# Reading a minibinder's interface with mycothiol acetyltransferase

A tryptophan is the most distinctive residue at this site on mycothiol acetyltransferase, lying beside a strand and a loop that both carry charged side chains. The binder is a 65-residue miniprotein.

Target sequence: MTAPLEVRDARVEDADAVASIHVRSWRAAYRGLIDQEVLDSLSIPERAANWRRFIAEPLPTSLGILVAVRDGAVLGWASLGSGRDVDGVDDGEVYGIYADPDAWSTGVGRALLTAAEERIVDAGHTRAYLWVLDGNDRADAFYARQSWELDGATKIDERAGFTLREHRRMKMLAR

Starting binder: MEKNAEEIVFVEDFKGKAYIRYRFPDGRPKVEKFKSWKELLKYRRKNIRYIIENGIRYRIIRYKR

Co-folded model of the target and the binder:
């Protein structure tokens, strides 16, 4: 029997594990979707420094940074809060969910998403949304199985050095 | 343009409204609205060299439904 998976608020001491999962999950999940040069340039130390800051001083929109833990090891993380997009100011938003690639298909993503949905409901939102990178079939299938449905919205997010094309999924959580 | 911003986001929303979202080093946000995406693009063209030369992060986000 596998040890139980626990979801809890991130602590500053989790920052290195969160950063490692961030970089490793991006490299695994976005191969072929984001330029390899961009993926190769990701820095765990730089990400860890950023995560320490965000965990210590959460953004005003944040409703939490969650980690999934088993046997003392952080296996995934989620960040969530109030909607950041103009048409979603009254909605909750899942900013990101990532599991260590070695822990994919072990329930980590589902546990994190369930906890994020509960947190969003507890904050008073009845609807939540998230963005999925175009071509990320694994994420699309995962969110569809959790009853997150395409809402027809897309965006092009142009940054220095690369462009993200994303589509949105939405879920009614409570009335 | 807010020259002391650390990040500038040029946005066209779902209704076609154009605006800039600024973020300052102290975390303070600011929004500057434009009459149209075309007007915002004119503003971007006038200022993009300064933005790049001074290391200000920028994004261009266009929403569609």
């Amino acid at each position: 029997m596998t040890a139980p998976l626990e979801v809890r608020d991130a602590r500053v001491e989790d920052a290195d594990a969160v950063a490692s999962i961030h970089v490793r999950s991006w490299r695994a999940a976005y191969r072929g979707l984001i330029d390899q040069e961009v993926l190769d340039s990701l820095s765990i130390p730089e990400r860890a420094a950023n995560w320490r800051r965000f965990i210590a001083e959460p953004l005003p929109t944040s409703l939490g940074i969650l980690v999934a833990v088993r046997d003392g090891a952080v296996l995934g993380w989620a960040s969530l809060g109030s909607g950041r997009d103009v048409d979603g100011v009254d909605d909750g938003e899942v900013y990101g969910i990532y599991a260590d690639p070695d822990a994919w298909s072990t329930g980590v993503g589902r546990a994190l998403l369930t906890a994020a949905e509960e947190r969003i409901v507890d904050a008073g939102h009845t609807r939540a949304y998230l963005w999925v990178l175009d071509g990320n079939d694994r994420a699309d299938a995962f969110y569809a199985r959790q009853s997150w449905e395409l809402d027809g919205a897309t965006k092009i997010d142009e940054r220095a050095g690369f462009t993200l094309r994303e589509h949105r999924r939405m879920k009614m959580l409570a009335r | 343009m807010e020259k002391n911003a650390e990040e500038i986001v040029f946005v066209e929303d779902f209704k076609g409204k154009a605006y800039i979202r600024y973020r300052f080093p102290d975390g303070r946000p600011k929004v500057e609205k434009f009459k149209s995406w075309k007007e915002l693009l004119k503003y971007r063209r006038k200022n993009i060299r300064y933005i790049i030369e001074n290391g200000i992060r920028y994004r261009i986000i266009r929403y569609k439904r």

Every structure and outcome here comes from computer prediction, and none has been confirmed by experiment. Each variant is built from and compared with the baseline, the best design so far. Replacements are always in the binder.

## I61L

Q: Tighter or looser predicted binding after I61L?

A: Much looser. In the binder's fourth strand, I61 rests against target K155 and D157. Leucine leaves no reliable placement for the binder, perhaps because it lacks the beta branching that suits a strand.

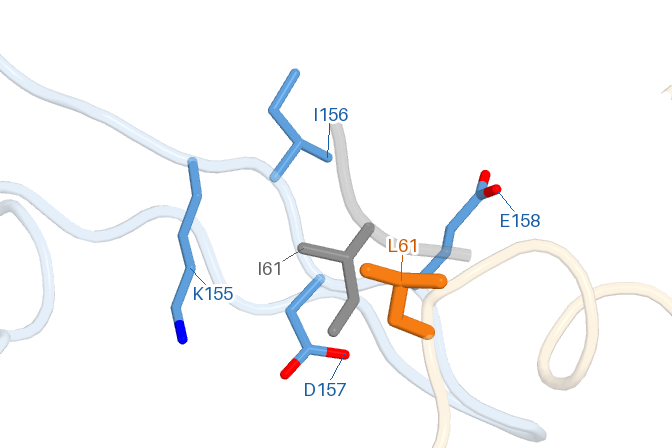
I61L overlaid on the baseline pose by target K155 and D157, with the old side chain gray, the new orange and target residues blue. In every panel, a dashed line is a polar contact in that particular model; the description keeps to bonds found in a majority of the models.

## I61D

Q: Should I expect I61D to boost binding?

A: No, expect a steep decline, with no dependable pose. Aspartate removes the nonpolar surface that meets target K155 and D157, and its charge may clash with D157.

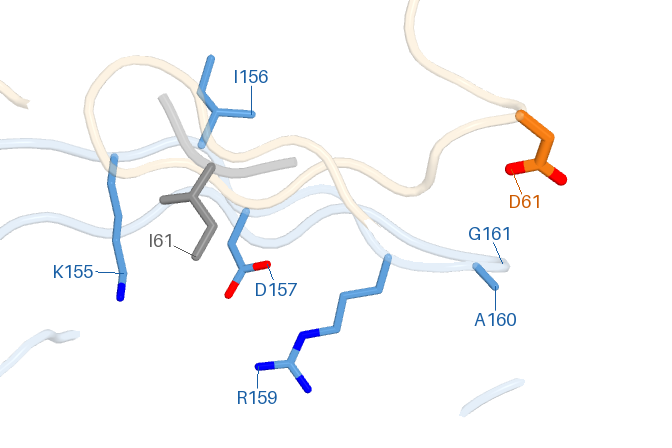
I61D overlaid on the baseline pose near target K155, D157 and R159.

## F14L, R21N and I60E

Q: Might you tell me whether F14L, R21N and I60E make a weaker binder?

A: Yes, a far weaker one in the prediction. Binder F14 touches target D87 and A153, R21 hydrogen-bonds to the target's R84 backbone, and I60 pairs backbones with target E158. The variant cannot be placed reliably, and no single replacement can be blamed.

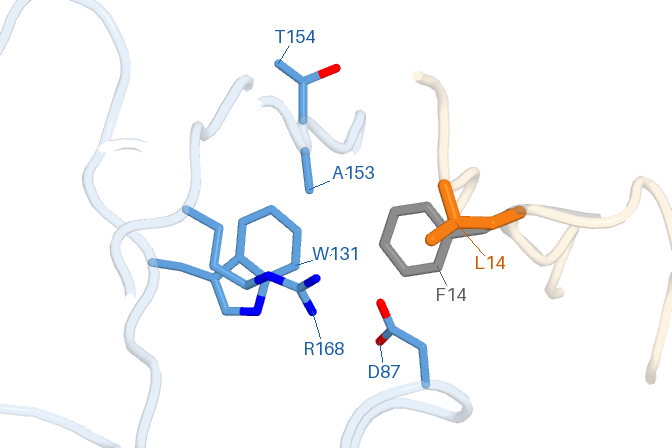
F14L overlaid on the baseline pose near target D87, W131 and A153.

## R59L

Q: Is modelled binding tighter or looser after R59L?

A: Far looser, with an uncertain pose. R59, in the fourth strand, forms a salt bridge with target D157 despite the nearby positive K155 and R159. Leucine cannot supply that bridge, which may contribute.

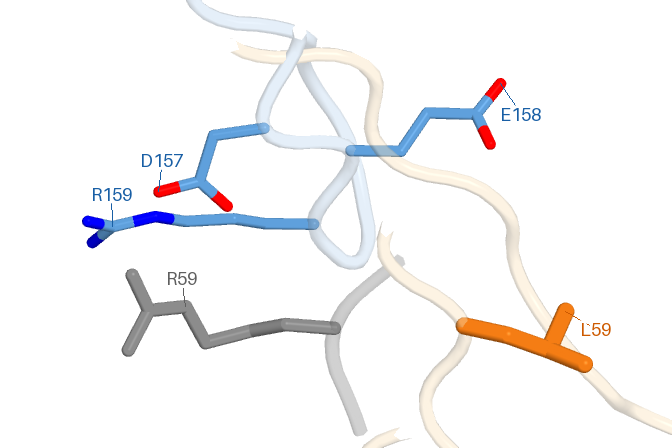
R59L overlaid on the baseline pose beside target D157, E158 and R159.

## F14A

Q: Should I expect a boost from F14A?

A: No, expect a decline. Alanine removes the ring that reaches from a binder loop to target D87 and A153, and the pose becomes doubtful. Bulk here probably helps seat the binder.

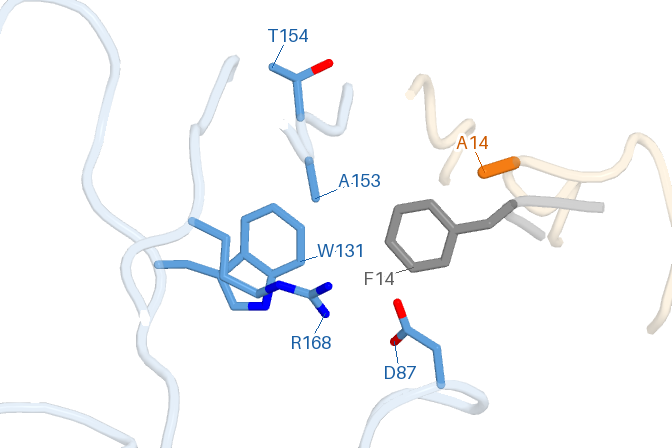
F14A near target D87, W131 and A153.

## E12K, Y19M and L41M

Q: I wonder, do E12K, Y19M and L41M weaken binding?

A: Not weaker; stronger, the prediction says, and this becomes the baseline. Positions 12 and 41 make no lasting target contact, and M19 gives up the tyrosine's contact with target V86. Elsewhere, binder R62 gains a salt bridge to target E158 and K64 an extra hydrogen bond to target T154, while R59 leaves target R159. Credit belongs to the set.

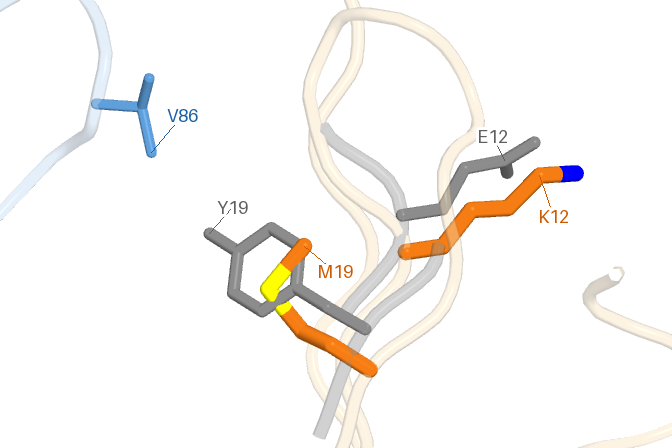
Y19M and E12K, with target V86.

## F14I, Y58E and R62K

Q: Tighter or looser predicted binding after F14I, Y58E and R62K?

A: Neither, really, so the baseline stays. I14 keeps target D87 but loses A153, and position 58 still only grazes the target. K62 keeps its backbone bond to target I156 but loses the E158 salt bridge. New contacts, including binder K15 against target V86, may compensate.

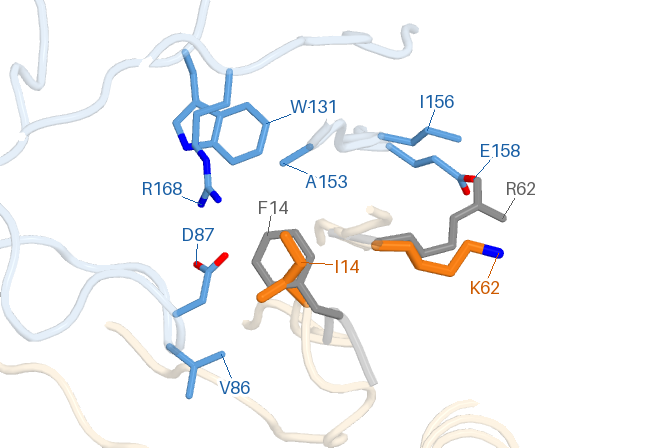
F14I and R62K with target D87, A153, I156 and E158.

## E32K

Q: Should I expect E32K to boost binding?

A: No, expect a sharp decline and no settled pose. E32, in the third strand, has no persistent target contact, so the interface offers no explanation. Reversing its charge might disturb the binder's fold.

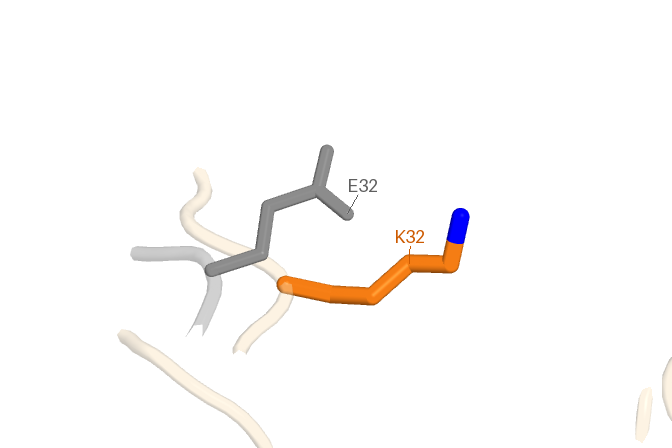
E32K overlaid on the baseline pose, with no target residue close enough to draw.

## M19Y, Y58F and R59K

Q: Could you tell me whether M19Y, Y58F and R59K make a weaker binder?

A: Yes, much weaker as modelled. Y19 regains target V86, but F58 loses a glancing contact with target A160. K59 loses the salt bridge to target D157 while staying near the positive R159, a plausible but unisolated cost.

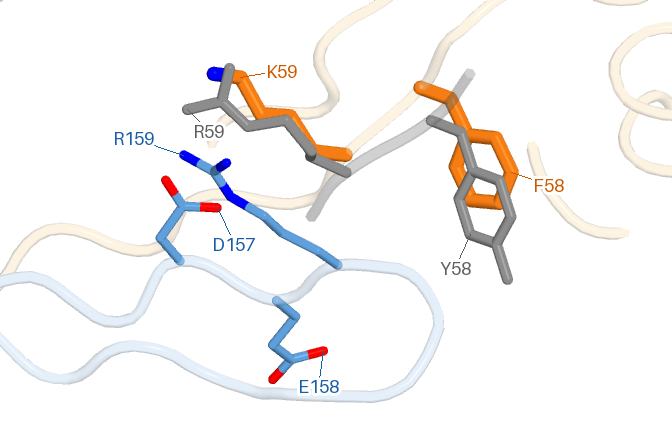
R59K and Y58F by target D157, E158 and R159.

## F14K, R59H and I60K

Q: Tighter or looser computed binding after F14K, R59H and I60K?

A: Considerably looser, without a trustworthy pose. The ring against target D87 and A153 goes, as does the arginine that bridges to target D157. Position 60, which pairs with target E158, loses its beta branching. Any of these could matter.

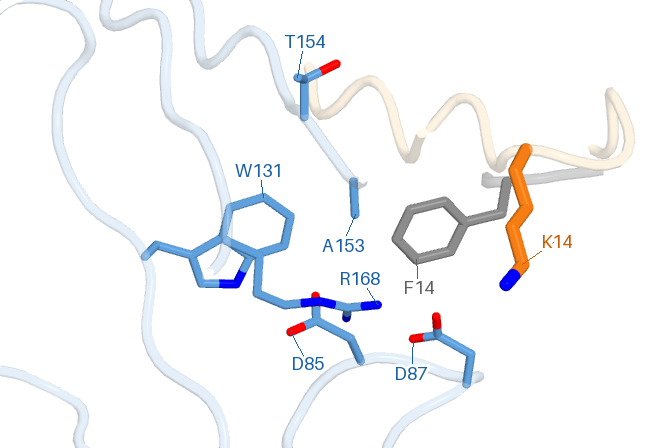
F14K overlaid on the baseline pose near target D85, D87 and A153.

## K15D

Q: Should I expect K15D to strengthen binding?

A: Yes, a boost is likely, and D15 joins the baseline. Neither residue holds a contact with the target from this loop position, but binder F14 and Y63 now both reach target V86. The effect seems indirect, possibly through loop shape.

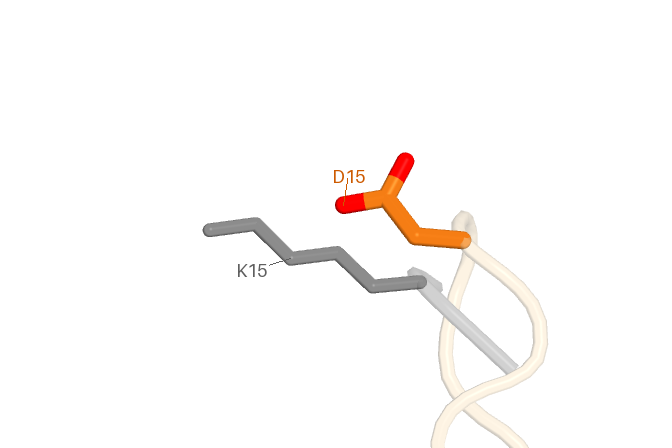
K15D, with no target residue close enough to draw.

## I60N, R62L and Y63H

Q: I was wondering whether I60N, R62L and Y63H weaken binding.

A: Yes, greatly, according to the prediction. The backbone pairing survives, and N60 adds a hydrogen bond to target E158, but L62 loses the salt bridge there. H63 still hydrogen-bonds to target D85 and touches W131 and K155, yet no longer nestles against D85 and V86. Backbone pairing alone appears insufficient.

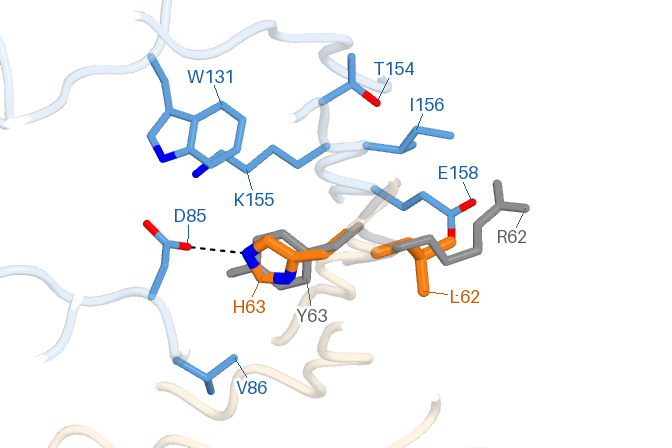
Y63H and R62L with target D85, V86, W131 and E158.

## D26L, Y63G and K64F

Q: Tighter or looser predicted binding after D26L, Y63G and K64F?

A: Far looser, and the binder's placement is unclear. Binder D26 only brushes target P60, and K64 pairs backbones with target T154. Glycine strips away Y63's side-chain contacts with target D85, V86, W131 and K155, making it the likeliest suspect.

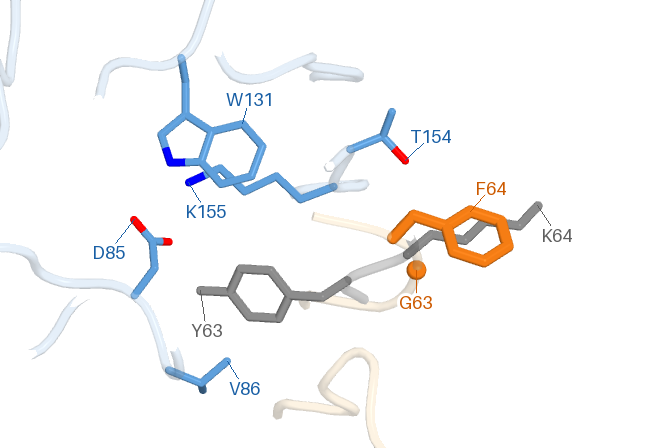
Y63G and K64F overlaid on the baseline pose near target D85, W131 and T154.

## I8V

Q: Should I expect I8V to boost binding?

A: No, expect a large drop, with no credible pose. I8, in the first strand, has no regular target contact to lose. The missing methyl group may matter within the binder.

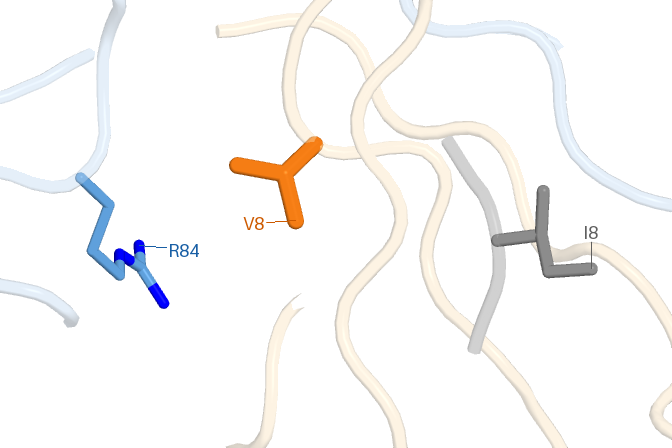
I8V overlaid on the baseline pose, with target R84.

## D26I, Y58K and Y63F

Q: Might you tell me if D26I, Y58K and Y63F make a weaker binder?

A: Yes, a much weaker one is predicted, and its pose is unresolved. Binder D26 and Y58 only skim the target. Phenylalanine lacks the hydroxyl with which Y63 can hydrogen-bond to target D85, though the other replacements may share the blame.

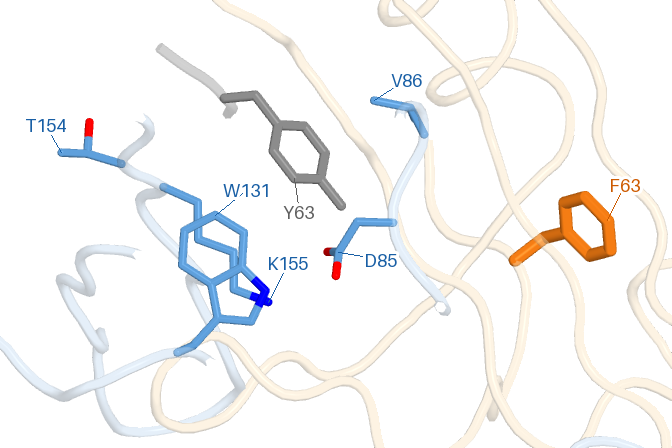
Y63F overlaid on the baseline pose near target D85, V86 and W131.

## I61V

Q: Tighter or looser modelled binding after I61V?

A: Neither, really, and I61 stays. Valine keeps the contacts with target K155 and D157. Since leucine and aspartate both fare badly, this position seems to prefer a beta-branched hydrophobic residue.

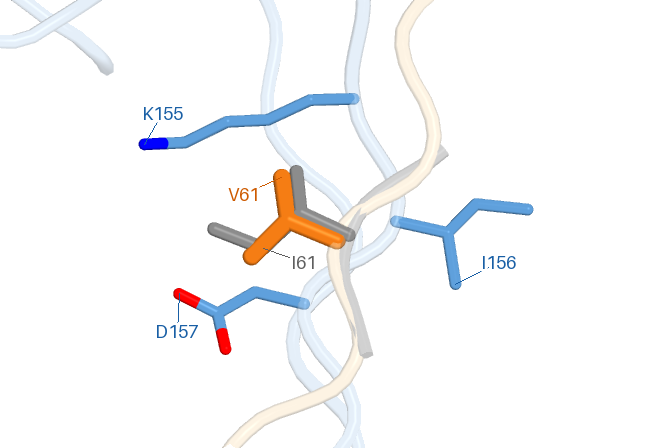
I61V beside target K155, I156 and D157.

## R59K, I61V and K64R

Q: Should I expect a boost from R59K, I61V and K64R?

A: No, expect a major decline. K59 retains the salt bridge to target D157, V61 still meets target K155 and D157, and R64 still pairs with target T154, so contacts do not explain it. I61V alone is neutral, which points to the other replacements or the combination.

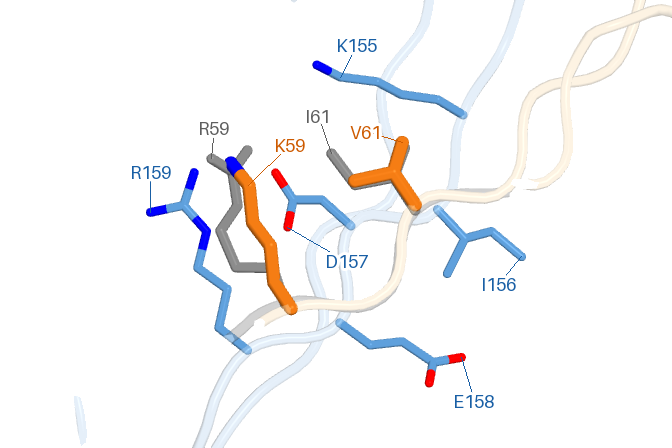
R59K and I61V along target K155, D157 and R159.

## I52L

Q: I wonder, does I52L make this a weaker binder?

A: Not weaker; stronger, in fact, by prediction, and it is kept. Neither side chain engages the target from this helix position. Binder R59 now leans against target R159, and binder R23 approaches the like-charged target R53. These shifts do not clearly explain the gain.

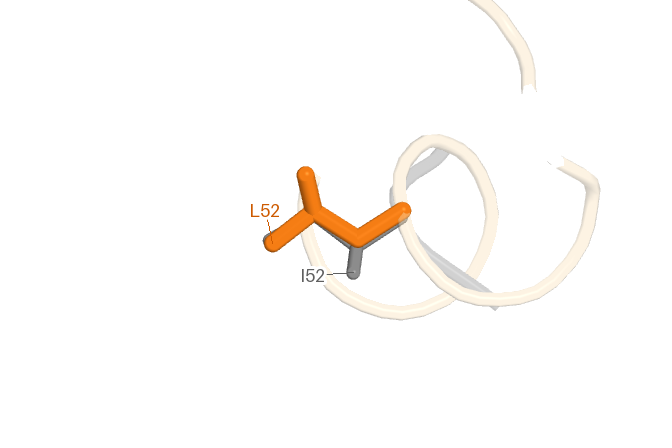
I52L, with no target residue close enough to draw.

## The resulting design

The best design overall carries E12K, K15D, Y19M, L41M and I52L. Its predicted binding is far better than the start's, and its interface is modelled with confidence.

Final binder: MEKNAEEIVFVKDFDGKAMIRYRFPDGRPKVEKFKSWKELMKYRRKNIRYILENGIRYRIIRYKR

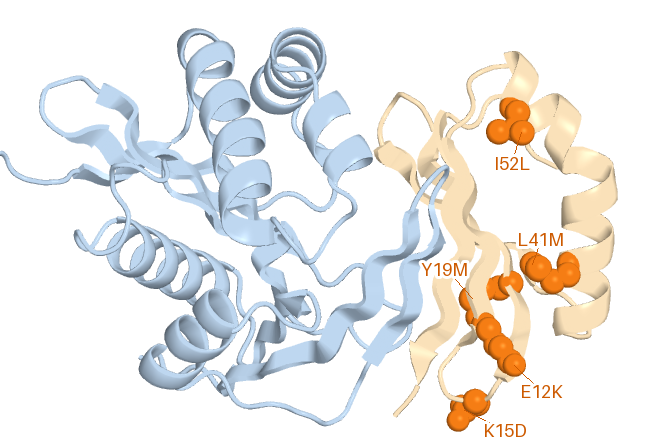
The whole final complex, with the target pale blue, the binder pale orange and side chains that differ from the start as orange spheres.

## What this target wants

The predictions favor a binder strand whose positions 60, 62 and 64 pair backbones with target E158, I156 and T154. Between them, they favor isoleucine or valine at 61 against target K155 and D157, and tyrosine at 63 against target D85, V86, W131 and K155. Arginine is favored at 59, opposite target D157. Every variant replacing it fares much worse, even one that keeps the salt bridge.

Around target V86, D87 and A153, the predictions favor a bulky hydrophobic residue at binder position 14. Binder D13 and M19 also touch V86 in the final model, while binder R21 bonds to the target's R84 backbone. Binder E6 and R65 form salt bridges with target R53 and D87, respectively, though neither is tested by replacement.

The predictions argue against leucine or aspartate at 61, alanine at 14 and, less certainly, any replacement of Y63. Positions away from the interface also need care: K15D and I52L improve modelled binding, whereas I8V and E32K sharply reduce it.